Nanobody design against a DUF3168 domain-containing protein

A tryptophan on a β-strand, with a phenylalanine and several leucines nearby, marks the site considered here on a DUF3168 domain-containing protein from Sphingomonadales.

Target sequence: MRAEFIETKSRPLRPRRTVADRVRDALQHLAAYQSNLLGHTETPWASITFAGSRHELRLEFCGITACKAGEEFIAALPDHEFAIPGQLVADATISAVESCYTPEPRMVVTATLLLLEDA

Starting nanobody: QVQLVETGGGLVQPGGSLRLSCTASGFNISTKLMNWVRQAPGKGLEWLSGIIGPEATIYYADSVKGRFTISRDNAKNTLYLQMNSLQPDDTAVYFCARLEIGPDGGPLEYWGQGTQVTVSS

Here is the predicted structure of the unmutated complex.
């Protein structure tokens, strides 16, 4: 998969929220707005039957309170029911967790979502 | 091991009804998007319906809305498709399918063997 090559073609001057915007907000909401977004990759995909996008987000949780929210985010993500217009979330998983405890607790959580276009 | 097994297909007269079942093993159907898809003779795959989540959010293709009803029994780990008012153009092999994120980060699809539905007088 060549993630750096496939990008959304849309460049509106903020007329409406994109699917990527809605994914970011949904995950930040699940994270209790305690994370800093380090990156968001959106990759189109298709099979014979299904079409949609794969989203990979890296969320940083700094400090004791944020890391607690990060742990709750990790636990909740796989079973979370998303409400994203025009999209079905077929799968959501934690792809990576990187933790550090000095000088303060910090974790970087990578979440991967598989979205289908609502047909 | 993830496994999906469809049953309940058969021969039915136009206007008739059938109920298909898909028994899953190796995962809980209540937590993932589960789908019914069909393939008519000489045609491509057509998505019909999906169900996801603890709240059982349900989706239908326009072609079957009102005639087909998806449901599940989480205790039996079984997905159902109730098909009413069947017509000859509903003749197809019917599959249940699950999507997930695979080990390489790309989509991974699980399919059953399919069950044949034939609508003929």
């Amino acid at each position: 998969m060549r993630a750096e090559f496939i990008e959304t073609k849309s460049r509106p001057l903020r007329p409406r929220r994109t699917v990527a915007d809605r994914v970011r907000d949904a995950l930040q909401h699940l994270a209790a707005y305690q994370s800093n977004l380090l990156g968001h990759t959106e990759t189109p995909w298709a099979s014979i039957t299904f079409a949609g996008s794969r989203h990979e987000l890296r969320l940083e949780f700094c400090g004791i309170t944020a890391c607690k929210a990060g742990e709750e985010f990790i636990a909740a993500l796989p079973d979370h029911e998303f409400a994203i217009p025009g999209q079905l979330v077929a799968d959501a998983t934690i792809s990576a967790v990187e933790s550090c405890y000095t000088p303060e607790p910090r974790m970087v959580v990578t979440a991967t979502l598989l979205l289908l276009e609502d047909a | 091991q993830v496994q999906l097994v469809e049953t309940g297909g058969g021969l039915v007269q136009p206007g008739g009804s059938l109920r298909l079942s898909c028994t899953a093993s190796g995962f809980n159907i209540s937590t993932k998007l589960m789908n019914w898809v069909r393939q008519a003779p000489g045609k491509g795959l057509e998505w019909l319906s999906g169900i996801i989540g603890p709240e059982a959010t349900i989706y239908y293709a326009d072609s079957v809305k009102g005639r087909f009803t998806i449901s599940r029994d989480n205790a039996k780990n079984t997905l159902y498709l109730q098909m009413n008012s069947l017509q000859p153009d509903d003749t197809a092999v019917y599959f249940c399918a699950r999507l997930e994120i695979g080990p390489d980060g790309g989509p991974l699809e699980y399919w059953g063997q399919g069950t044949q539905v034939t609508v003929s007088s």

Structures and outcomes alike are computed, not measured, with each effect drawn from a comparison of predicted interfaces. Residues are numbered sequentially along each chain, not by an antibody scheme. Every mutation is in the binder, and each candidate is compared with its parent, the best design so far. The first parent is the starting nanobody, which cannot be placed reliably on the target.

1. Ile101Arg + Gly106Met gives a poorer predicted binder. The pair adds a positive charge to CDR3 and replaces a flexible glycine with a long side chain. Neither parent nor candidate has a dependable pose, so contacts cannot explain the decline.

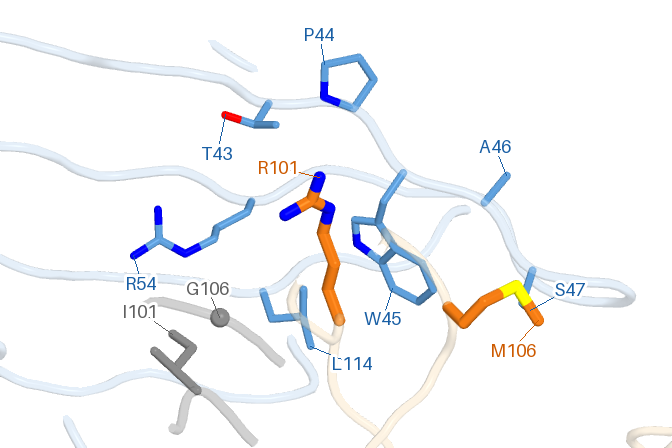
Ile101Arg + Gly106Met near target Trp45, Arg54 and Leu114, with the parent laid onto the new pose, old side chains gray, new ones orange and target residues blue. The close-ups each come from a single predicted structure, whose polar contacts are dashed; a bond that most other predictions lack is treated as absent in the text.

2. Thr31Asp + Ile101Leu + Gly105Asp is predicted to be harmful. CDR1 and CDR3 each gain an acid, but the binder's placement remains too uncertain to suggest a cause. The starting nanobody stays as parent.

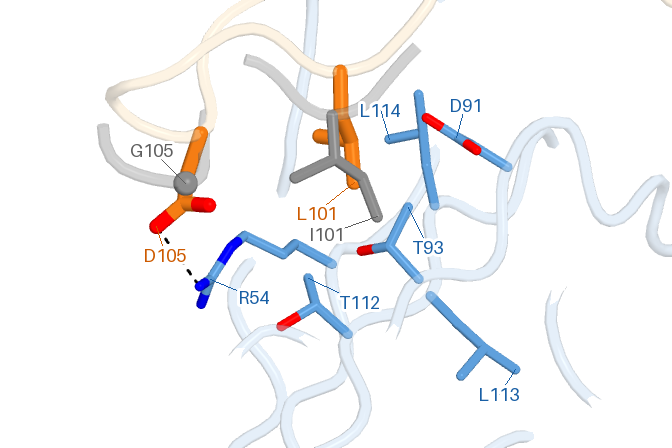
Ile101Leu and Gly105Asp with target Arg54, Asp91, Thr93 and Leu114.

3. Ile52Val + Glu100Gln + Ile101Val makes a better predicted binder and becomes the parent. A credible pose appears, in which binder Val101 hydrogen-bonds through its backbone to target Asp91 and rests against the strand residues Asp91, Thr93, Thr112 and Leu114. Binder Gln100 also meets target Asp91, while Val52 in CDR2 grazes target Glu81 and Val89. Removing a negative charge beside the aspartate may relieve repulsion, though no mutation is tested alone.

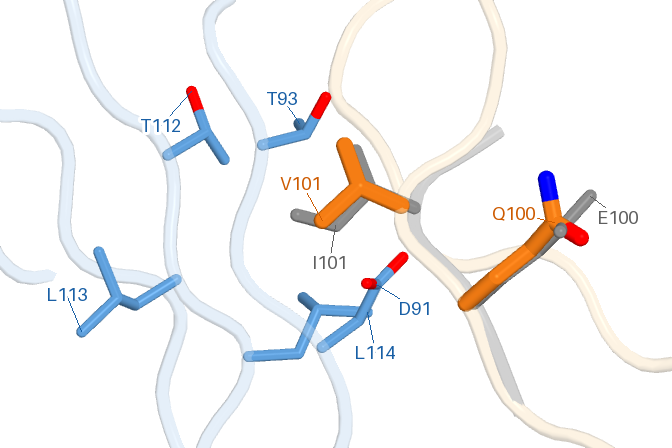
Ile101Val and Glu100Gln with target Asp91, Thr93, Thr112 and Leu114.

4. Thr31His + Pro54Lys + Leu99Asp is predicted to be very harmful, and the pose becomes uncertain. In the parent, binder Thr31 and Pro54 only brush the region around target Asp79, whereas binder Leu99 sits among target Trp45, Phe50, Ala90, Leu114 and Leu116. Putting a carboxylate in that nonpolar patch is a plausible cause.

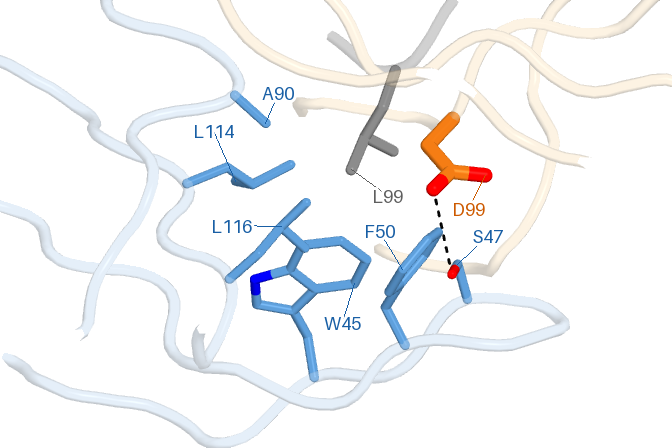
Leu99Asp with target Trp45, Phe50, Ala90, Leu114 and Leu116.

5. With Tyr59Gly + Val101Tyr + Gly105Arg, the candidate is a far poorer predicted binder and has no reliable placement. The mutations remove a CDR2 ring that lies against target Leu88, enlarge the valine on the target's strands, and replace a glycine whose backbone bonds to target Arg54. Lost contact, crowding and reduced loop flexibility could each contribute.

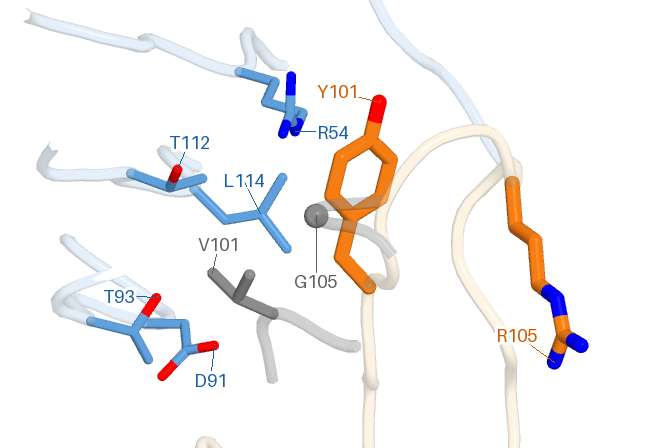
Val101Tyr and Gly105Arg with target Arg54, Asp91, Thr93 and Leu114.

6. Gly53Ala + Pro54Glu + Gln100Tyr yields a poorer predicted binder whose position is unresolved. The parent's Gly53 and Pro54 lightly touch target Glu81, and the proline also reaches target Asp79, so a glutamate here may be repelled. The tyrosine also adds bulk where binder Gln100 meets target Asp91.

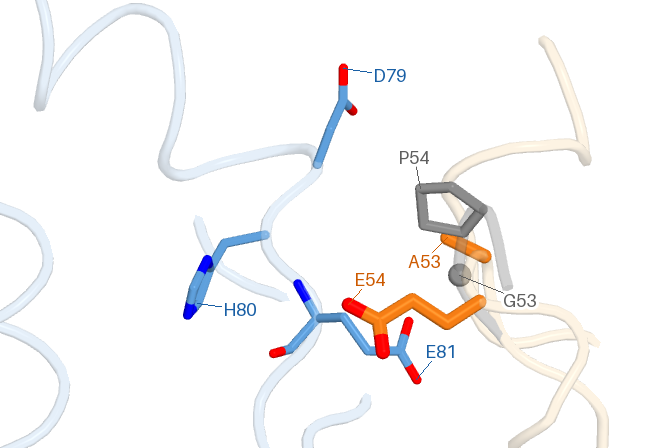
Pro54Glu and Gly53Ala near target Asp79, His80 and Glu81, with the candidate laid onto the parent's pose.

7. Val52Ser + Leu99Arg + Val101Tyr is predicted to be strongly harmful. No trustworthy pose remains. As in candidate 4, a charge replaces the binder leucine that faces target Trp45 and Phe50, suggesting that neither sign suits this patch. The larger residue at binder position 101 and the polar one at 52 may share the blame.

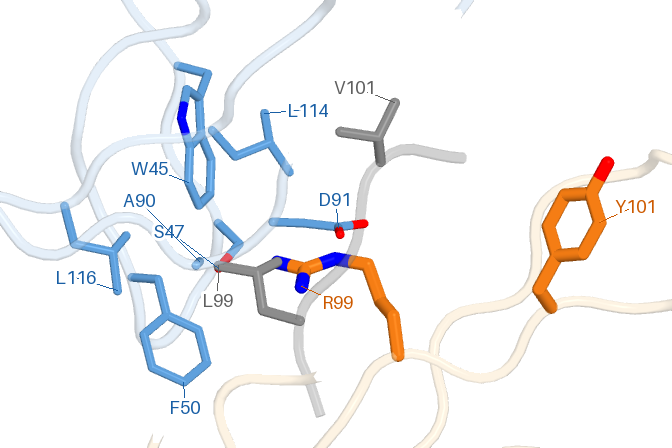
Leu99Arg and Val101Tyr near target Trp45, Phe50, Asp91 and Leu114, with the candidate laid onto the parent's pose.

8. Leu33Asp + Val101Thr + Glu109Leu produces a much poorer predicted binder, again without a settled pose. The parent's Leu33, in CDR1, lies against target Leu88 and Ala90, where an acid probably fits badly. The other mutations make the side chain on the target's strands more polar and remove the glutamate that hydrogen-bonds to target Ser47.

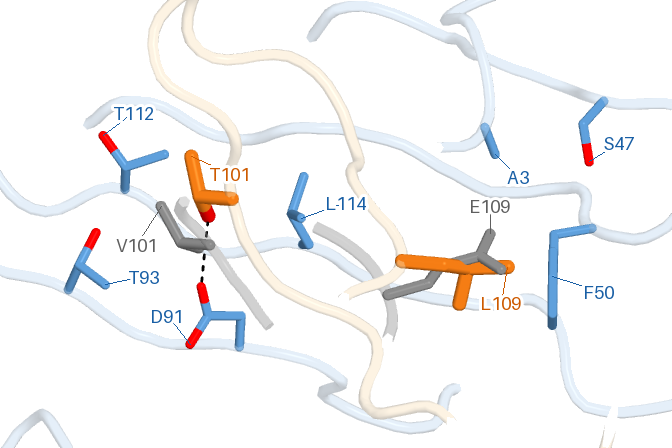
Val101Thr and Glu109Leu with target Ser47, Phe50, Asp91 and Leu114.

9. Glu109Tyr is predicted to be very helpful and is carried forward. The CDR3 glutamate hydrogen-bonds to target Ser47 and touches Phe50; the tyrosine instead rests against Ser47, and the pose shifts. Binder Lys32 gains a hydrogen bond to the backbone of target Pro78, and binder Leu33 and Trp47 reach target Phe50 and Thr49, respectively. Binder Leu33, Val37 and Thr57 give up their respective contacts with target Leu88, Thr49 and Glu81. The benefit may come from this reseating and from removing a charge beside a nonpolar surface.

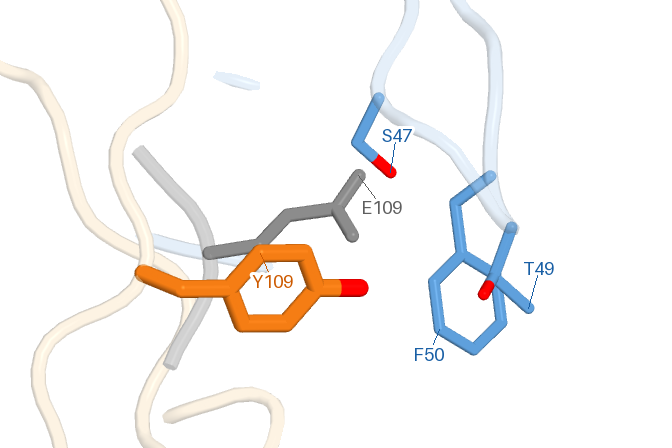
Glu109Tyr with target Ser47, Thr49 and Phe50.

10. Thr31Val + Val101Ile is predicted to be harmless, but brings no gain and is not kept. Binder Val31 touches target Asp79 and Glu81 as the threonine does. Binder Ile101 retains the valine's contacts and adds target Leu113, while binder Tyr109 leaves target Ser47. These modest changes in shape and polarity appear tolerable.

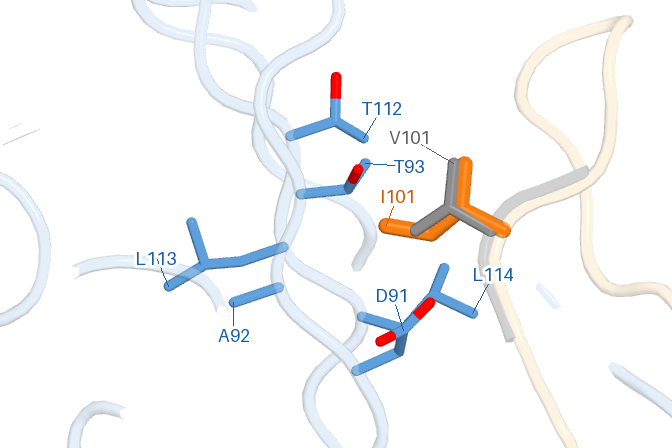
Val101Ile with target Asp91, Thr93, Thr112, Leu113 and Leu114.

11. Leu99Phe + Gln100Lys is a far poorer predicted binder. In the shifted pose, binder Leu99 leans on target Trp45; the phenylalanine meets target Ser47 and Phe50 instead, and binder Tyr109 loses its contact with that serine. The lysine, like the glutamine, only skims target Asp91 and Leu114, forming no salt bridge. Nonpolar character alone may not be enough at binder position 99.

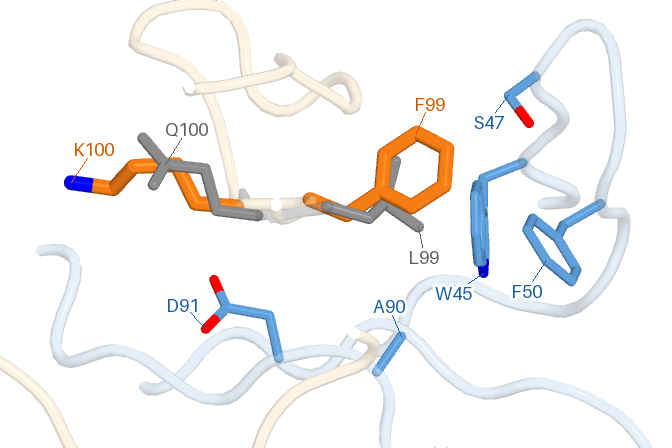
Leu99Phe + Gln100Lys with target Trp45, Ser47, Phe50 and Asp91.

12. Ser30Arg + Thr31Leu + Val52Phe is predicted to be very harmful, despite added contacts that include a salt bridge from binder Arg30 to target Glu81. Binder Leu31 and Phe52 keep their predecessors' partners, but the backbone hydrogen bond between binder Leu33 and target Ala90 disappears, and binder Thr57 leaves target Leu88. The extra bulk may push the two backbones apart.

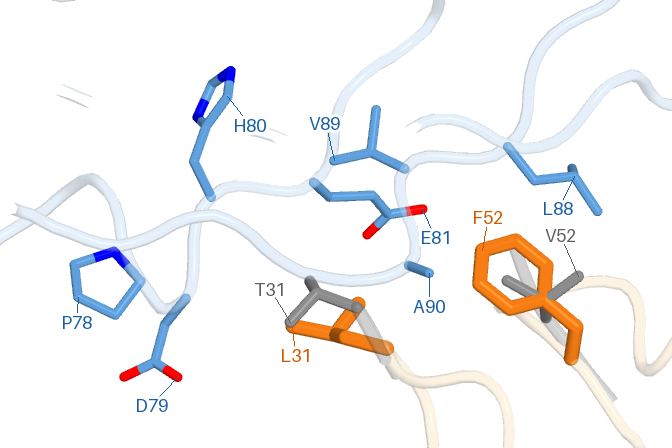
Thr31Leu and Val52Phe with target Asp79, Glu81, Leu88 and Ala90.

13. Leu99Lys alone makes a much poorer predicted binder. The leucine lying against target Trp45 gives way to a charged side chain, and the pose is no longer dependable. This isolates the position and supports the inference from candidates 4 and 7 that charge is unwelcome there.

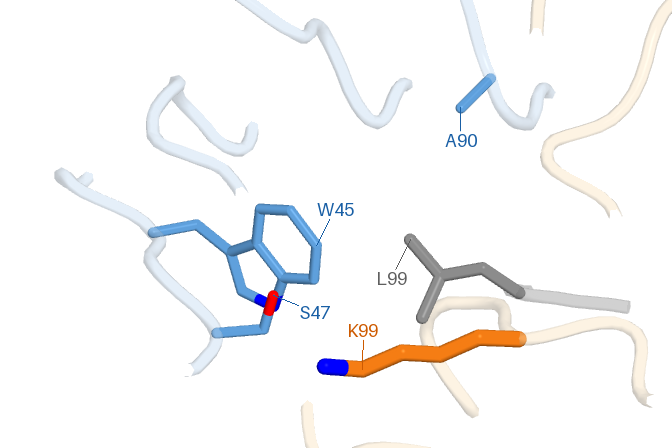
Leu99Lys with target Trp45, Ser47 and Ala90.

14. Gln100Asn + Gly105Asn is predicted to be highly harmful. Both positions make only light contact before and after, with binder residue 105 staying near target Arg54 but trading target Thr112 and Leu114 for Thr43. Binder Tyr109 loses target Ser47, while binder Thr31 gains a bond to the backbone of target Pro78. These changes hardly explain so large a decline; the loop may need glycine's flexibility.

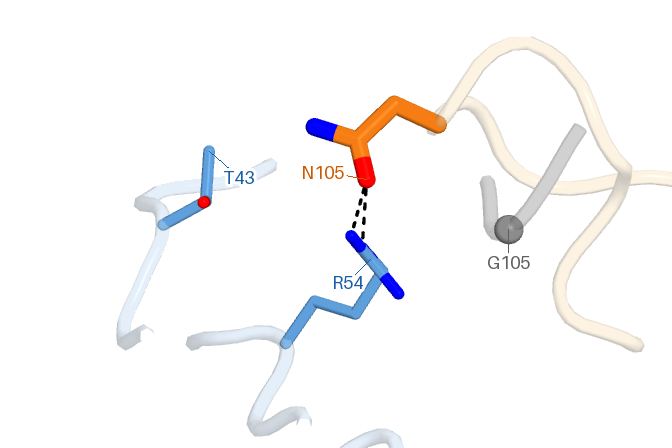
Gly105Asn with target Thr43 and Arg54.

15. Asn28Pro + Val101Ile + Tyr109Phe results in a far poorer predicted binder with a shifted pose. The proline loses binder Asn28's hydrogen bond to target Asp79, and binder Phe109 leaves target Ser47 for a glancing contact with Phe50. Because Val101Ile is tolerated in candidate 10, the other two mutations are the likelier causes.

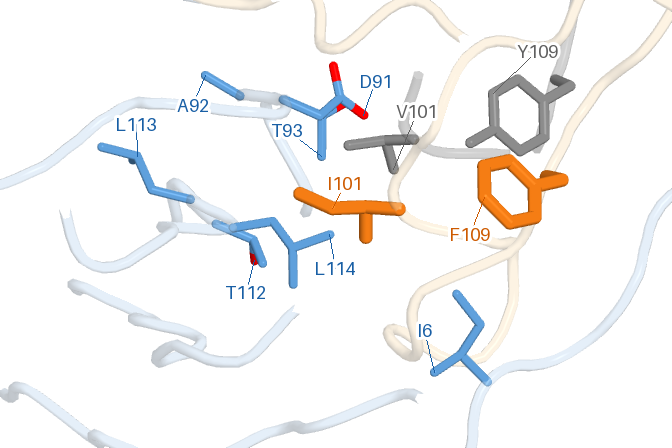
Val101Ile and Tyr109Phe with target Ile6, Asp91, Thr93 and Leu114.

16. Leu33Ile + Gln100His is predicted to be severely harmful. Binder Ile33 still touches target Phe50 and Ala90 and adds Leu116, but loses the backbone bond to Ala90. The histidine makes only faint contacts, and binder Lys32 and Val101 no longer sit closely against target Asp91. Branching near the backbone may disturb the pairing with target Ala90, whose loss also accompanies the decline in candidate 12.

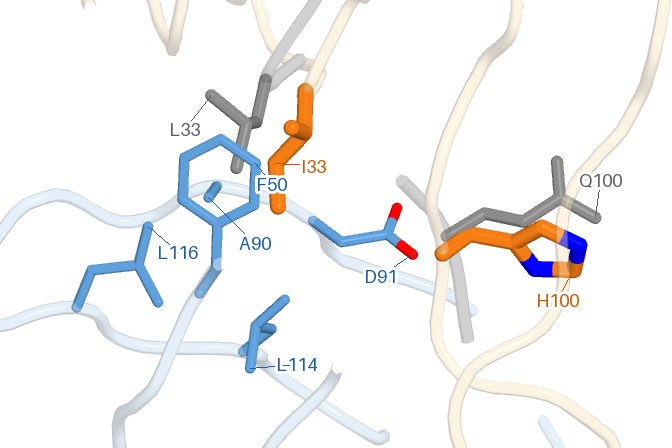
Leu33Ile + Gln100His with target Phe50, Ala90, Asp91 and Leu116.

17. Ser30Arg + Leu108Thr gives a better predicted binder and becomes the parent. Binder Ser30 has no consistent partner, whereas the arginine lies along target Glu81 and forms a salt bridge with it. Binder residue 108 makes no steady contact in either form. Elsewhere, binder Pro107 gains target Leu114, and binder Lys32 fits less closely against target Asp91. The new bridge is the likeliest benefit, though it is not isolated and does not rescue candidate 12.

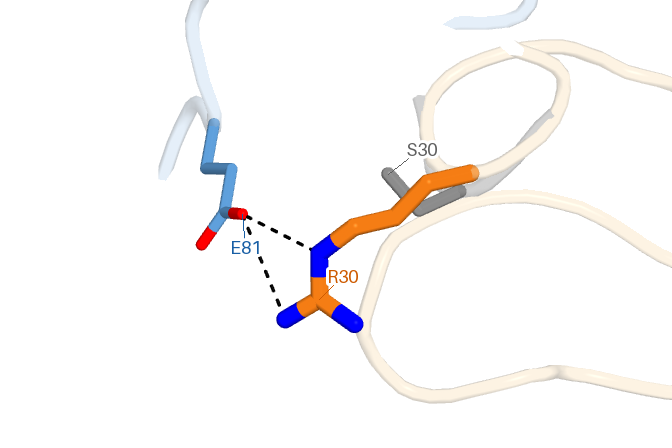
Ser30Arg with target Glu81.

18. Lys32His + Arg98Tyr + Pro107Ile is predicted to be very harmful. The parent's Lys32 and Arg98 both form salt bridges with target Asp91; the histidine offers only a hydrogen bond, and the tyrosine no lasting contact. The lysine's bond to target Pro78 also goes, and binder Val101 loosens from target Asp91 and Thr93. Since binder Ile107 keeps the proline's contacts with target Trp45 and Leu114, lost charge pairing is the more probable cause.

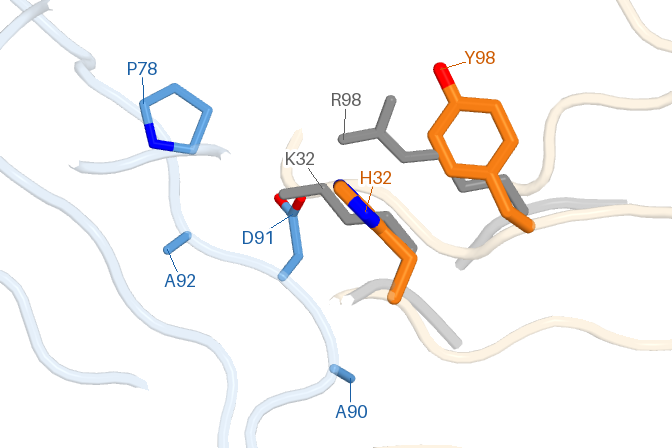
Lys32His and Arg98Tyr with target Pro78, Ala90 and Asp91.

The best design overall is candidate 17, a far better predicted binder than the start, with a confidently modelled interface. It carries Ser30Arg + Ile52Val + Glu100Gln + Ile101Val + Leu108Thr + Glu109Tyr.

Final sequence: QVQLVETGGGLVQPGGSLRLSCTASGFNIRTKLMNWVRQAPGKGLEWLSGIVGPEATIYYADSVKGRFTISRDNAKNTLYLQMNSLQPDDTAVYFCARLQVGPDGGPTYYWGQGTQVTVSS

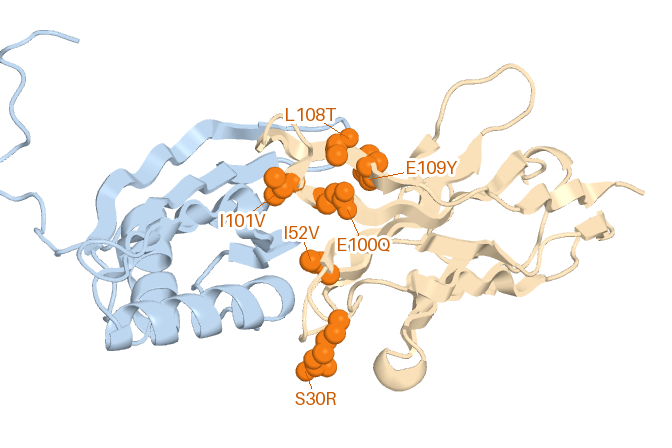
The whole final complex, with the target pale blue, the binder pale orange and side chains that differ from the start as orange spheres.

The predictions favor a binder that meets the target's acids with positive or neutral polar groups: Lys32 and Arg98 at target Asp91, Arg30 at target Glu81, and Asn28 at target Asp79. They also favor preserving the backbone hydrogen bonds from binder Leu33, Val101 and Gly105 to target Ala90, Asp91 and Arg54, respectively.

On the nonpolar surface, the favored arrangement puts binder Leu99 and Pro107 against target Trp45, binder Leu33, Trp47 and Tyr59 around target Phe50, and binder Val52 beside target Leu88. Valine or isoleucine suits binder position 101. Tyrosine is strongly preferred to glutamate at binder position 109, perhaps through its effect on the pose, since it has no steady contact in the final model.

The predictions argue most clearly against charge at binder position 99. With less certainty, because the mutations come in groups, they also disfavor acids at binder positions 33 and 54, aromatic rings at 52, 99 and 101, replacing Gly105, and gaining side-chain contacts at the cost of the backbone bond to target Ala90.